The target is a bacterial four helix bundle protein, or one domain of it: MGETPKTALLHQIRRSSRSVCANLAEAWRKRRYEAAFVAKLNDCEAEAAETQTWIEFSVKCGYLNVEIGRELYGTYNQILSGLVNMINHSESWLMKH

The starting design is a minibinder of 91 residues: MKKDDDDDDDEDELEEKLKRIEELFEKLLKKVEKKAKKKDDKHLDPFVRIIRSLLKVAVKIMLLSKDDEEDIEEIAEIIRSFLRSFKKSLK

Structure prediction before any mutation:
């Protein structure tokens, strides 16, 4: 009723960005089992990329300043790079006695 | 008596709330880093970098969405819960 396309798109950015955090927290608690750990990291990666998509749409629609959009997008690139590194070295993150 | 300043007061109040959340986050992250260094676990540094980047974007996203205070409280609770869980896993 009072929701605008800009507000809806910003809500999507907030939702997907929260999912990255939640999935990372869950992955951290699943470090006993490599497959479970990697699966949750893949979920983090998907949500980070989704957030970048919403940022891109927001910039193209004129709802988000280009410079702010670049900064957010670039920071998510750094997050994605770190997630890929953890996945590629997943065995070293596993919990031991 | 103080109603003349309400045009920017909500934004300033929100920004101060976000600054306090960011400061709490940094304090908790520094404690986690200190524990990680004492365990001499060099693989933990990339994980801490991811968390710092997530904090940066969370704060910026909260500032962009200043007209939805309920979502800001939800994001703060998720971050707080995440740091609590992370701190537990270092024991």
């Amino acid at each position: 009723m009072g929701e605008t396309p800009k507000t809806a798109l910003l809500h999507q950015i907030r939702r997907s960005s929260r999912s990255v955090c939640a999935n990372l927290a869950e992955a951290w608690r699943k470090r006993r089992y490599e497959a479970a750990f990697v699966a949750k990291l893949n979920d983090c990666e998907a949500e980070a990329a989704e957030t970048q998509t919403w940022i891109e749409f927001s910039v193209k629609c004129g709802y988000l300043n280009v410079e702010i959009g670049r900064e957010l997008y670039g920071t998510y690139n750094q997050i994605l790079s770190g997630l890929v590194n953890m996945i590629n070295h997943s065995e070293s993150w596993l919990m031991k006695h | 008596m103080k109603k003349d300043d309400d045009d920017d007061d909500d934004e300033d109040e929100l920004e101060e709330k976000l600054k306090r959340i960011e400061e709490l986050f940094e304090k908790l992250l520094k404690k986690v880093e200190k524990k990680a260094k004492k365990k001499d676990d060099k693989h933990l540094d990339p994980f801490v970098r991811i968390i710092r980047s997530l904090l940066k974007v969370a704060v910026k996203i909260m500032l962009l969405s200043k007209d939805d205070e309920e979502d800001i409280e939800e994001i703060a609770e998720i971050i707080r819960s995440f740091l609590r869980s992370f701190k537990k896993s270092l024991k």

The binder lays its second and third helices across a helical face of the target. The middle of this site is nonpolar, formed by target Val20, Cys21, Leu24 and Ile79. Target Trp28, Met86 and Trp93 lie at one end, and Arg14 and Arg18 at the other. All structures here are predicted, and the effect of each mutation is deduced from those predictions rather than measured.

The first mutant combines H43N, F47I and D71E, and its predicted affinity is higher. Binder Asn43 largely withdraws from target Ser92 and Trp93, while Ile47 gives up target Leu24 but keeps Trp28, Met86 and Trp93. Binder Glu71 preserves the salt bridge to target Arg14. These contacts do not explain the gain, but the mutant becomes the incumbent.

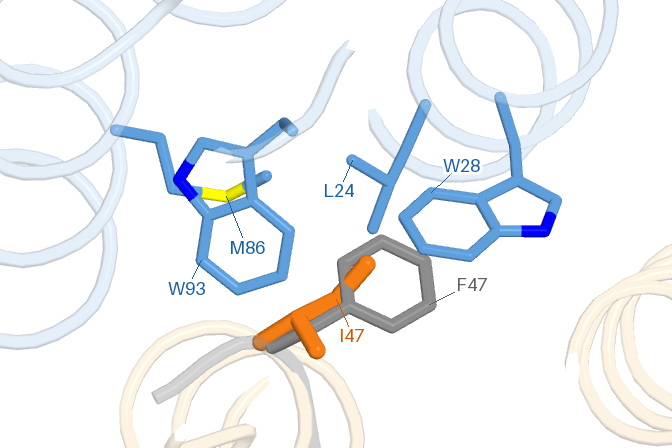
F47I beside target Leu24, Trp28, Met86 and Trp93, with the old side chain gray, the new one orange and target residues blue. Only one of the repeated predictions is pictured each time, with dashes for its possible hydrogen bonds; the text counts only contacts that most of the models share.

With L54W and S89W, predicted affinity falls sharply. Binder Leu54, in the second helix, sits against target Val20, Cys21 and Ile79, where tryptophan may be too large. The mutant cannot be placed reliably on the target, so crowding remains a conjecture.

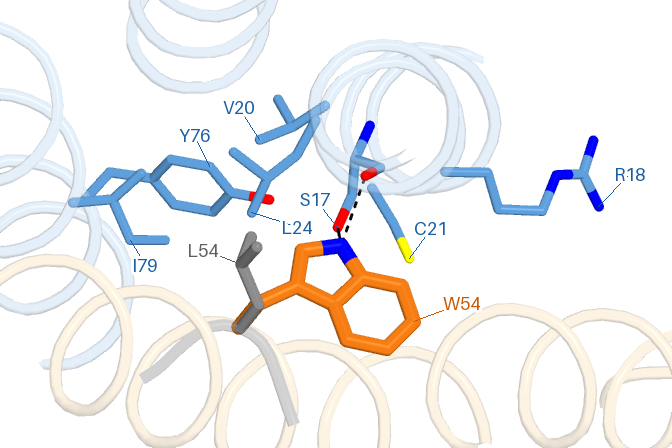
L54W amid target Val20, Cys21 and Ile79.

The mutant carrying S65T and F86I is expected to be a much stronger binder and replaces the incumbent. Binder Thr65, larger by a methyl group, reaches target Leu10 as well as Arg14, and Ile86 covers target Trp28 as phenylalanine did. Elsewhere, binder Glu71 gains a backbone hydrogen bond with target Arg18. Either mutation could be responsible.

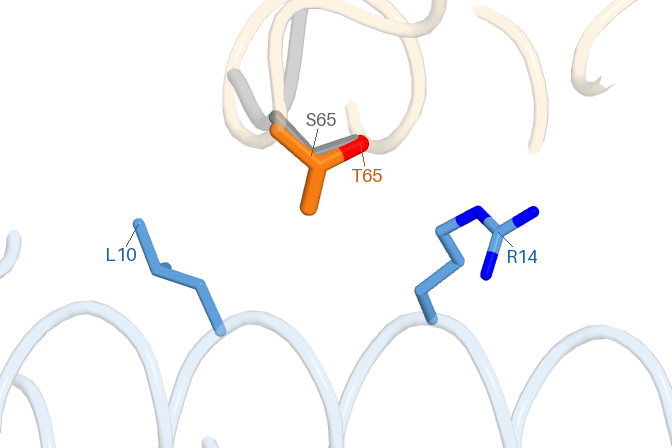
S65T with target Leu10 and Arg14.

For K42F, P46W and L54F, predicted affinity is lower. Binder position 42 stays clear of the target, and Trp46 adds target Gly82 and Asn85. Binder Phe54, however, trades target Val20 and Ile79 for Ser17, suggesting that the ring fits the nonpolar center less well than leucine.

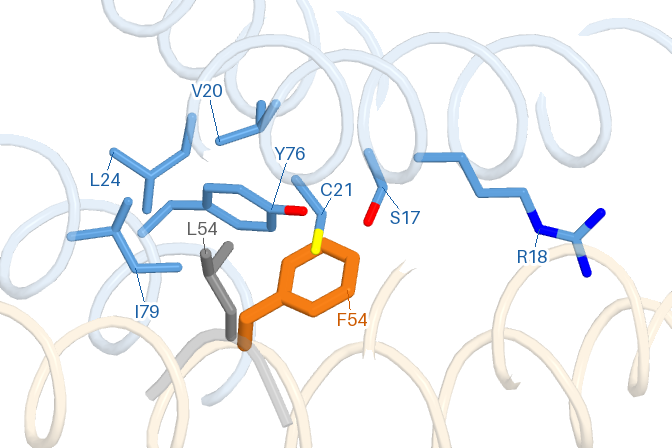
L54F among target Ser17, Val20, Cys21 and Ile79.

When D67E, E71D and S89V are made together, predicted affinity falls steeply. Binder Glu67 pairs with target Arg14 and Arg18, and Val89 meets target Trp28. The shorter binder Asp71 loses its salt bridge, though, and Thr65 leaves target Leu10 and Arg14. An extra ion pair from the loop apparently cannot replace these helical contacts.

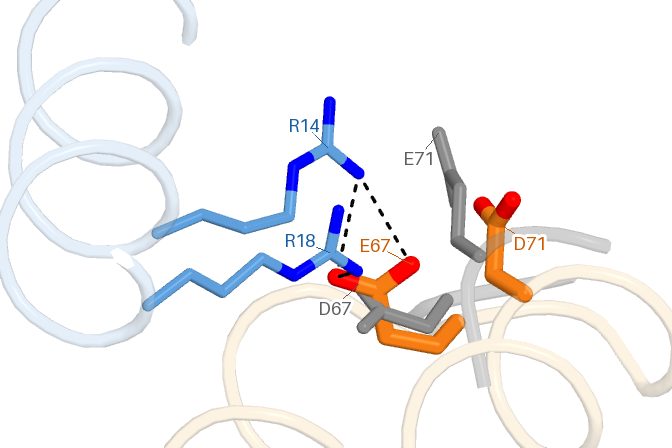
D67E and E71D near target Arg14 and Arg18.

T65Y, D67Q and I75Y give a far lower predicted affinity. Binder Tyr65 adds target Ile13, but neutral Gln67 forfeits the salt bridge to target Arg14. In the third helix, binder Tyr75 exchanges packing against target Cys21 for a hydrogen bond to the Ser17 backbone. The tyrosines may be too bulky for these positions.

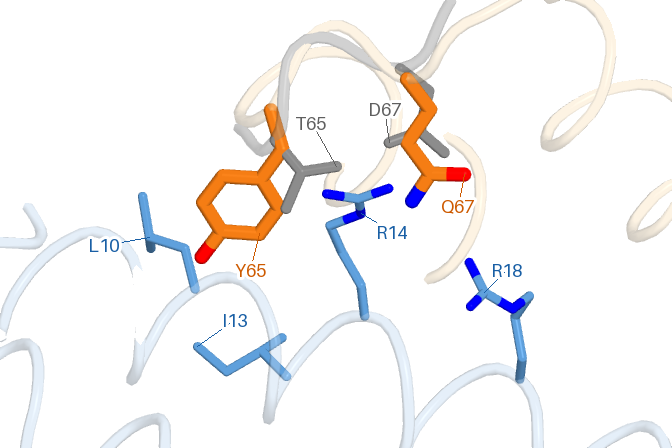
T65Y and D67Q with target Leu10, Ile13, Arg14 and Arg18.

The L54F and E71M mutant is expected to be a much weaker binder. It has no dependable modelled position, but methionine cannot reproduce the salt bridge from binder Glu71 to target Arg14, and an aromatic ring again replaces the central leucine.

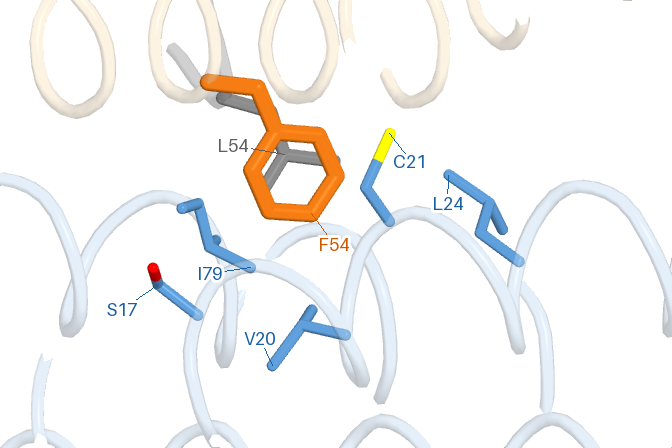
L54F beside target Val20, Cys21, Leu24 and Ile79.

With L54K and I75S, predicted affinity is much lower. Binder Lys54 keeps the leucine's neighbors and hydrogen bonds to target Ser17, while Ser75 bonds to target Arg18 but leaves Cys21. The new hydrogen bonds probably do not repay the cost of losing packing and placing a charge in nonpolar surroundings.

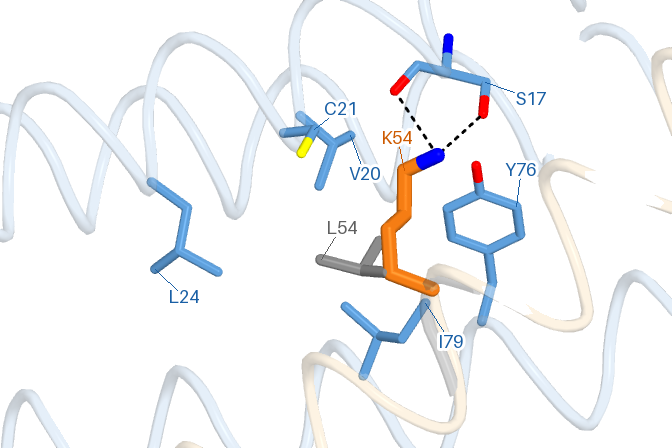
L54K among target Ser17, Val20, Cys21 and Ile79.

On introducing K3S, D67G and S85D, predicted affinity rises, and this mutant becomes the incumbent. Binder positions 3 and 85 make little or no contact before or after. Gly67 surrenders the loop's salt bridge to target Arg14, yet binder Ile61 gains target Arg14, Leu72 and Tyr76. A more flexible loop may let the helix settle, although the glycine is not tested alone.

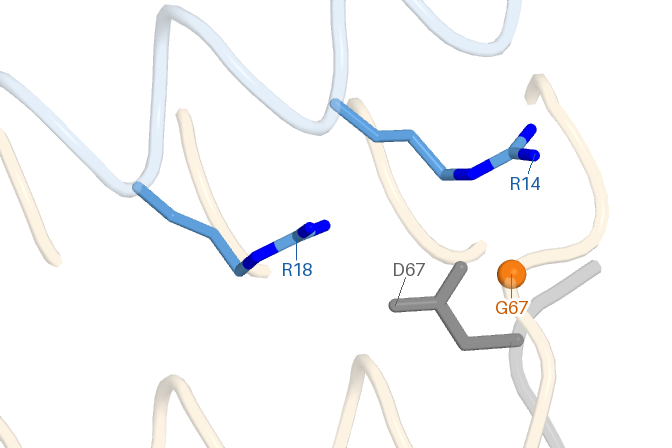
D67G near target Arg14 and Arg18.

Under I61H, K66D and S89M, predicted affinity falls a long way. Binder His61 hydrogen bonds to target Tyr76 but leaves Arg14, Asp66 only grazes that arginine, and Met89 meets target Trp28. Binder Met62 and Glu71 both stop packing against target Arg18, but no single change clearly accounts for so large a drop.

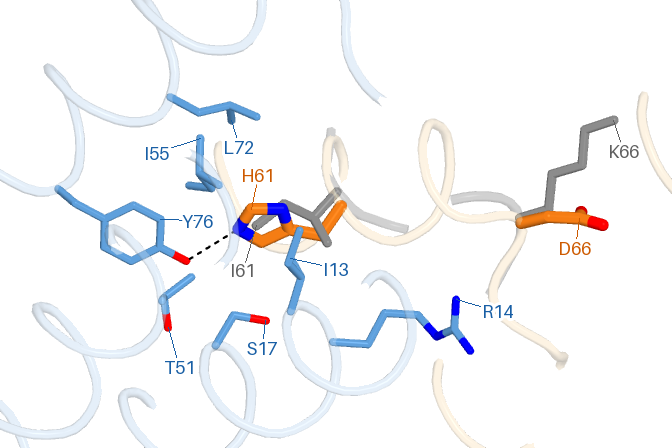
I61H and K66D with target Ile13, Arg14, Leu72 and Tyr76.

L44S and K60L leave predicted affinity essentially unchanged, so the incumbent stays. Binder Ser44 lets go of target Trp28, and Leu60 keeps target Leu72 while losing the salt bridge to target Glu71. Both lost interactions seem dispensable, or are offset by new packing such as that of binder Lys56 against the same glutamate.

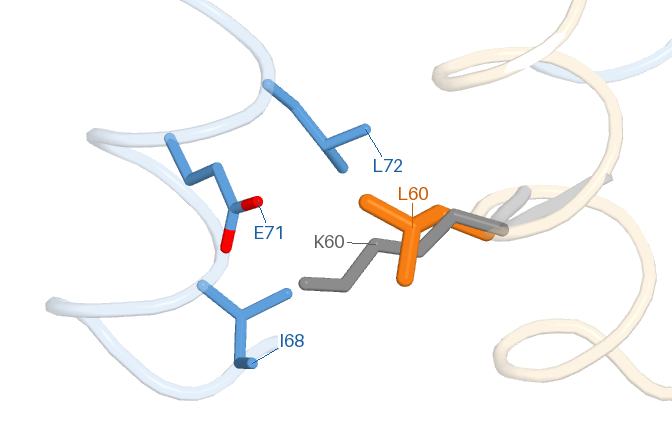
K60L beside target Ile68, Glu71 and Leu72.

For P46F with L54A, predicted affinity is about the same, and neither mutation is kept. Binder Ala54 scarcely reaches the nonpolar center, whereas Phe46 extends from target Trp93 across Gly82, Asn85 and Met86. Either a small residue is tolerated at position 54, or packing gained elsewhere compensates.

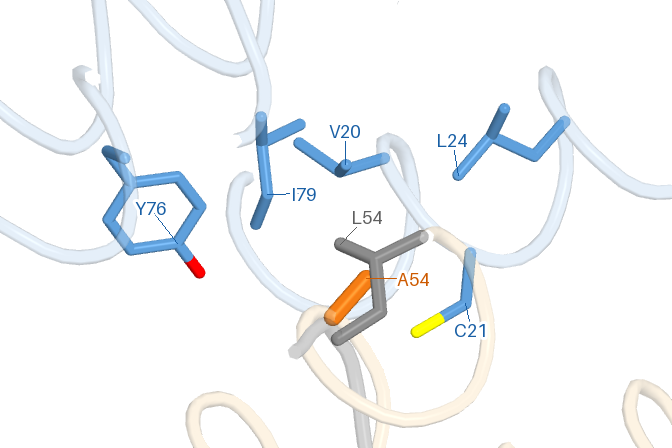
L54A amid target Val20, Cys21, Leu24 and Ile79.

When P46F is paired with I79T, predicted affinity holds level and the incumbent remains. Binder position 79 has no lasting contact as either residue, and Phe46 covers the same target patch as before. The ring thus seems to add little, which suggests that the alanine in the previous mutant costs little.

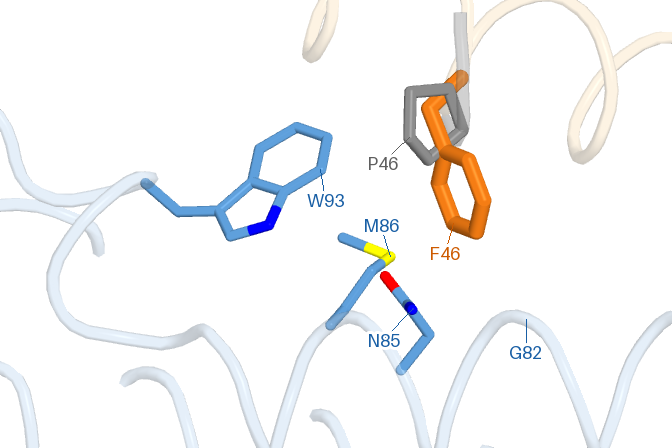
P46F with target Gly82, Asn85, Met86 and Trp93.

A mutant bearing L54Y, V57K and G67Q is expected to be a far weaker binder. Its placement is too uncertain for contacts to be read. Plausible causes are the ring at binder position 54 and the charge replacing Val57, which in the incumbent rests on target Thr75 and Tyr76.

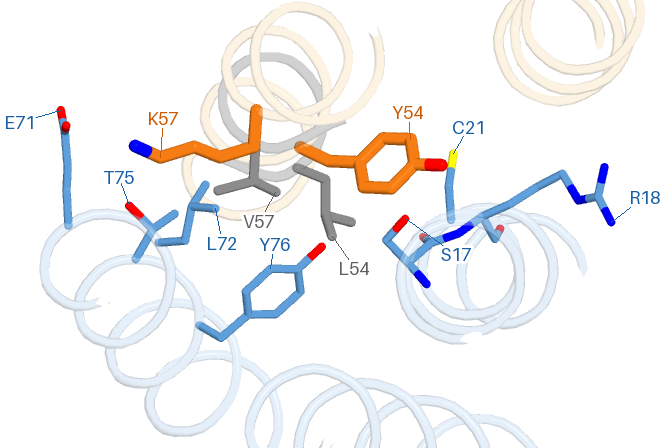
L54Y and V57K near target Cys21, Thr75 and Tyr76.

With L44K, S53H and T65D, predicted affinity falls heavily. Binder Lys44 still touches target Trp28, and His53 adds target Thr75 and Gln78. Binder Asp65 retains a backbone hydrogen bond with target Arg14, but loses threonine's other hydrogen bond and packing there without forming a salt bridge. Fit may matter more than opposite charge at this position.

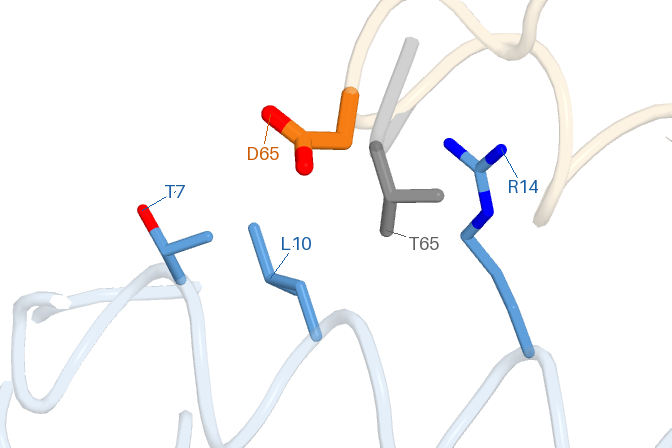
T65D beside target Thr7, Leu10 and Arg14.

After K42R, I61E and F82H, predicted affinity is little changed, and the incumbent is retained. Binder Arg42 hydrogen bonds to the backbone of target Trp93 and Leu94 but approaches the like charge of Arg31. Binder Glu61 leaves target Arg14 and bonds to Ser17 and Tyr76, which may offset the cost of its polarity. Binder His82 keeps the phenylalanine's partners.

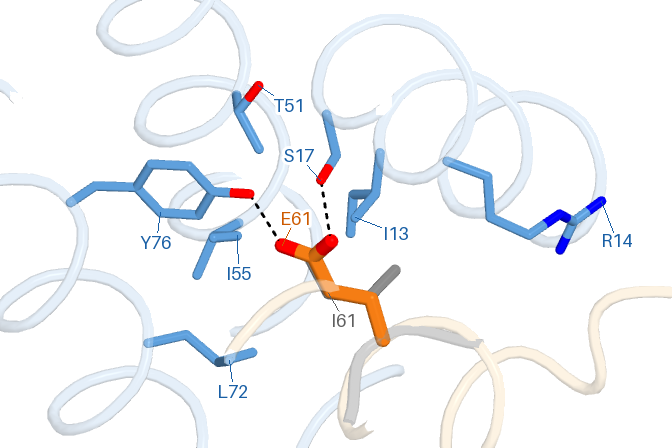
I61E among target Ile13, Ser17, Leu72 and Tyr76.

The best design overall, with far higher predicted affinity than the start and a confidently modelled interface, carries K3S, H43N, F47I, S65T, D67G, D71E, S85D and F86I: MKSDDDDDDDEDELEEKLKRIEELFEKLLKKVEKKAKKKDDKNLDPIVRIIRSLLKVAVKIMLLTKGDEEEIEEIAEIIRSFLRDIKKSLK

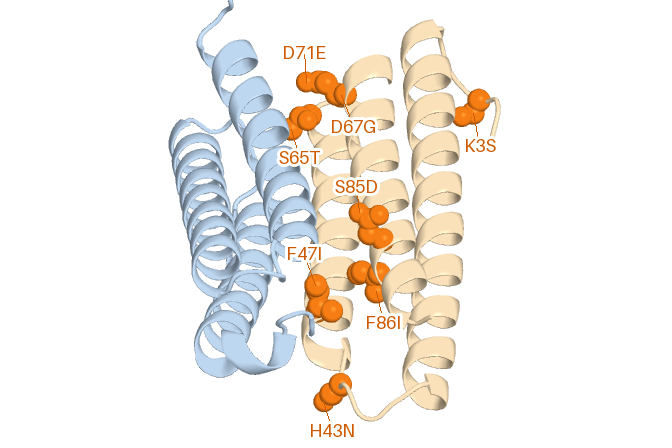
The final complex, with the target pale blue, the binder pale orange and side chains that differ from the start as orange spheres.

Since every mutant bundles several mutations, the preferences of single positions are inferences. The predictions favor a mainly aliphatic stripe along the binder's second helix. Binder Ile47 and Ile50 lie around target Met86, Leu54 on target Val20, Cys21 and Ile79, and Val57 and Ile61 on target Tyr76, although position 61 can also accept glutamate. From the third helix, binder Ile75 and Ile78 cover target Cys21, while Phe82 and Ile86 cover target Trp28. Around target Arg14 and Arg18, the favored binder has threonine at 65, glycine at 67 and glutamates at 71 and 74.

The predictions disfavor mutants with an aromatic residue or lysine at binder position 54, where alanine appears tolerable. They also disfavor those that put tyrosine or aspartate at 65, or that replace binder Glu71, Ile75 or Ser89. On this target, compact nonpolar side chains and well placed glutamates are expected to serve better than added bulk.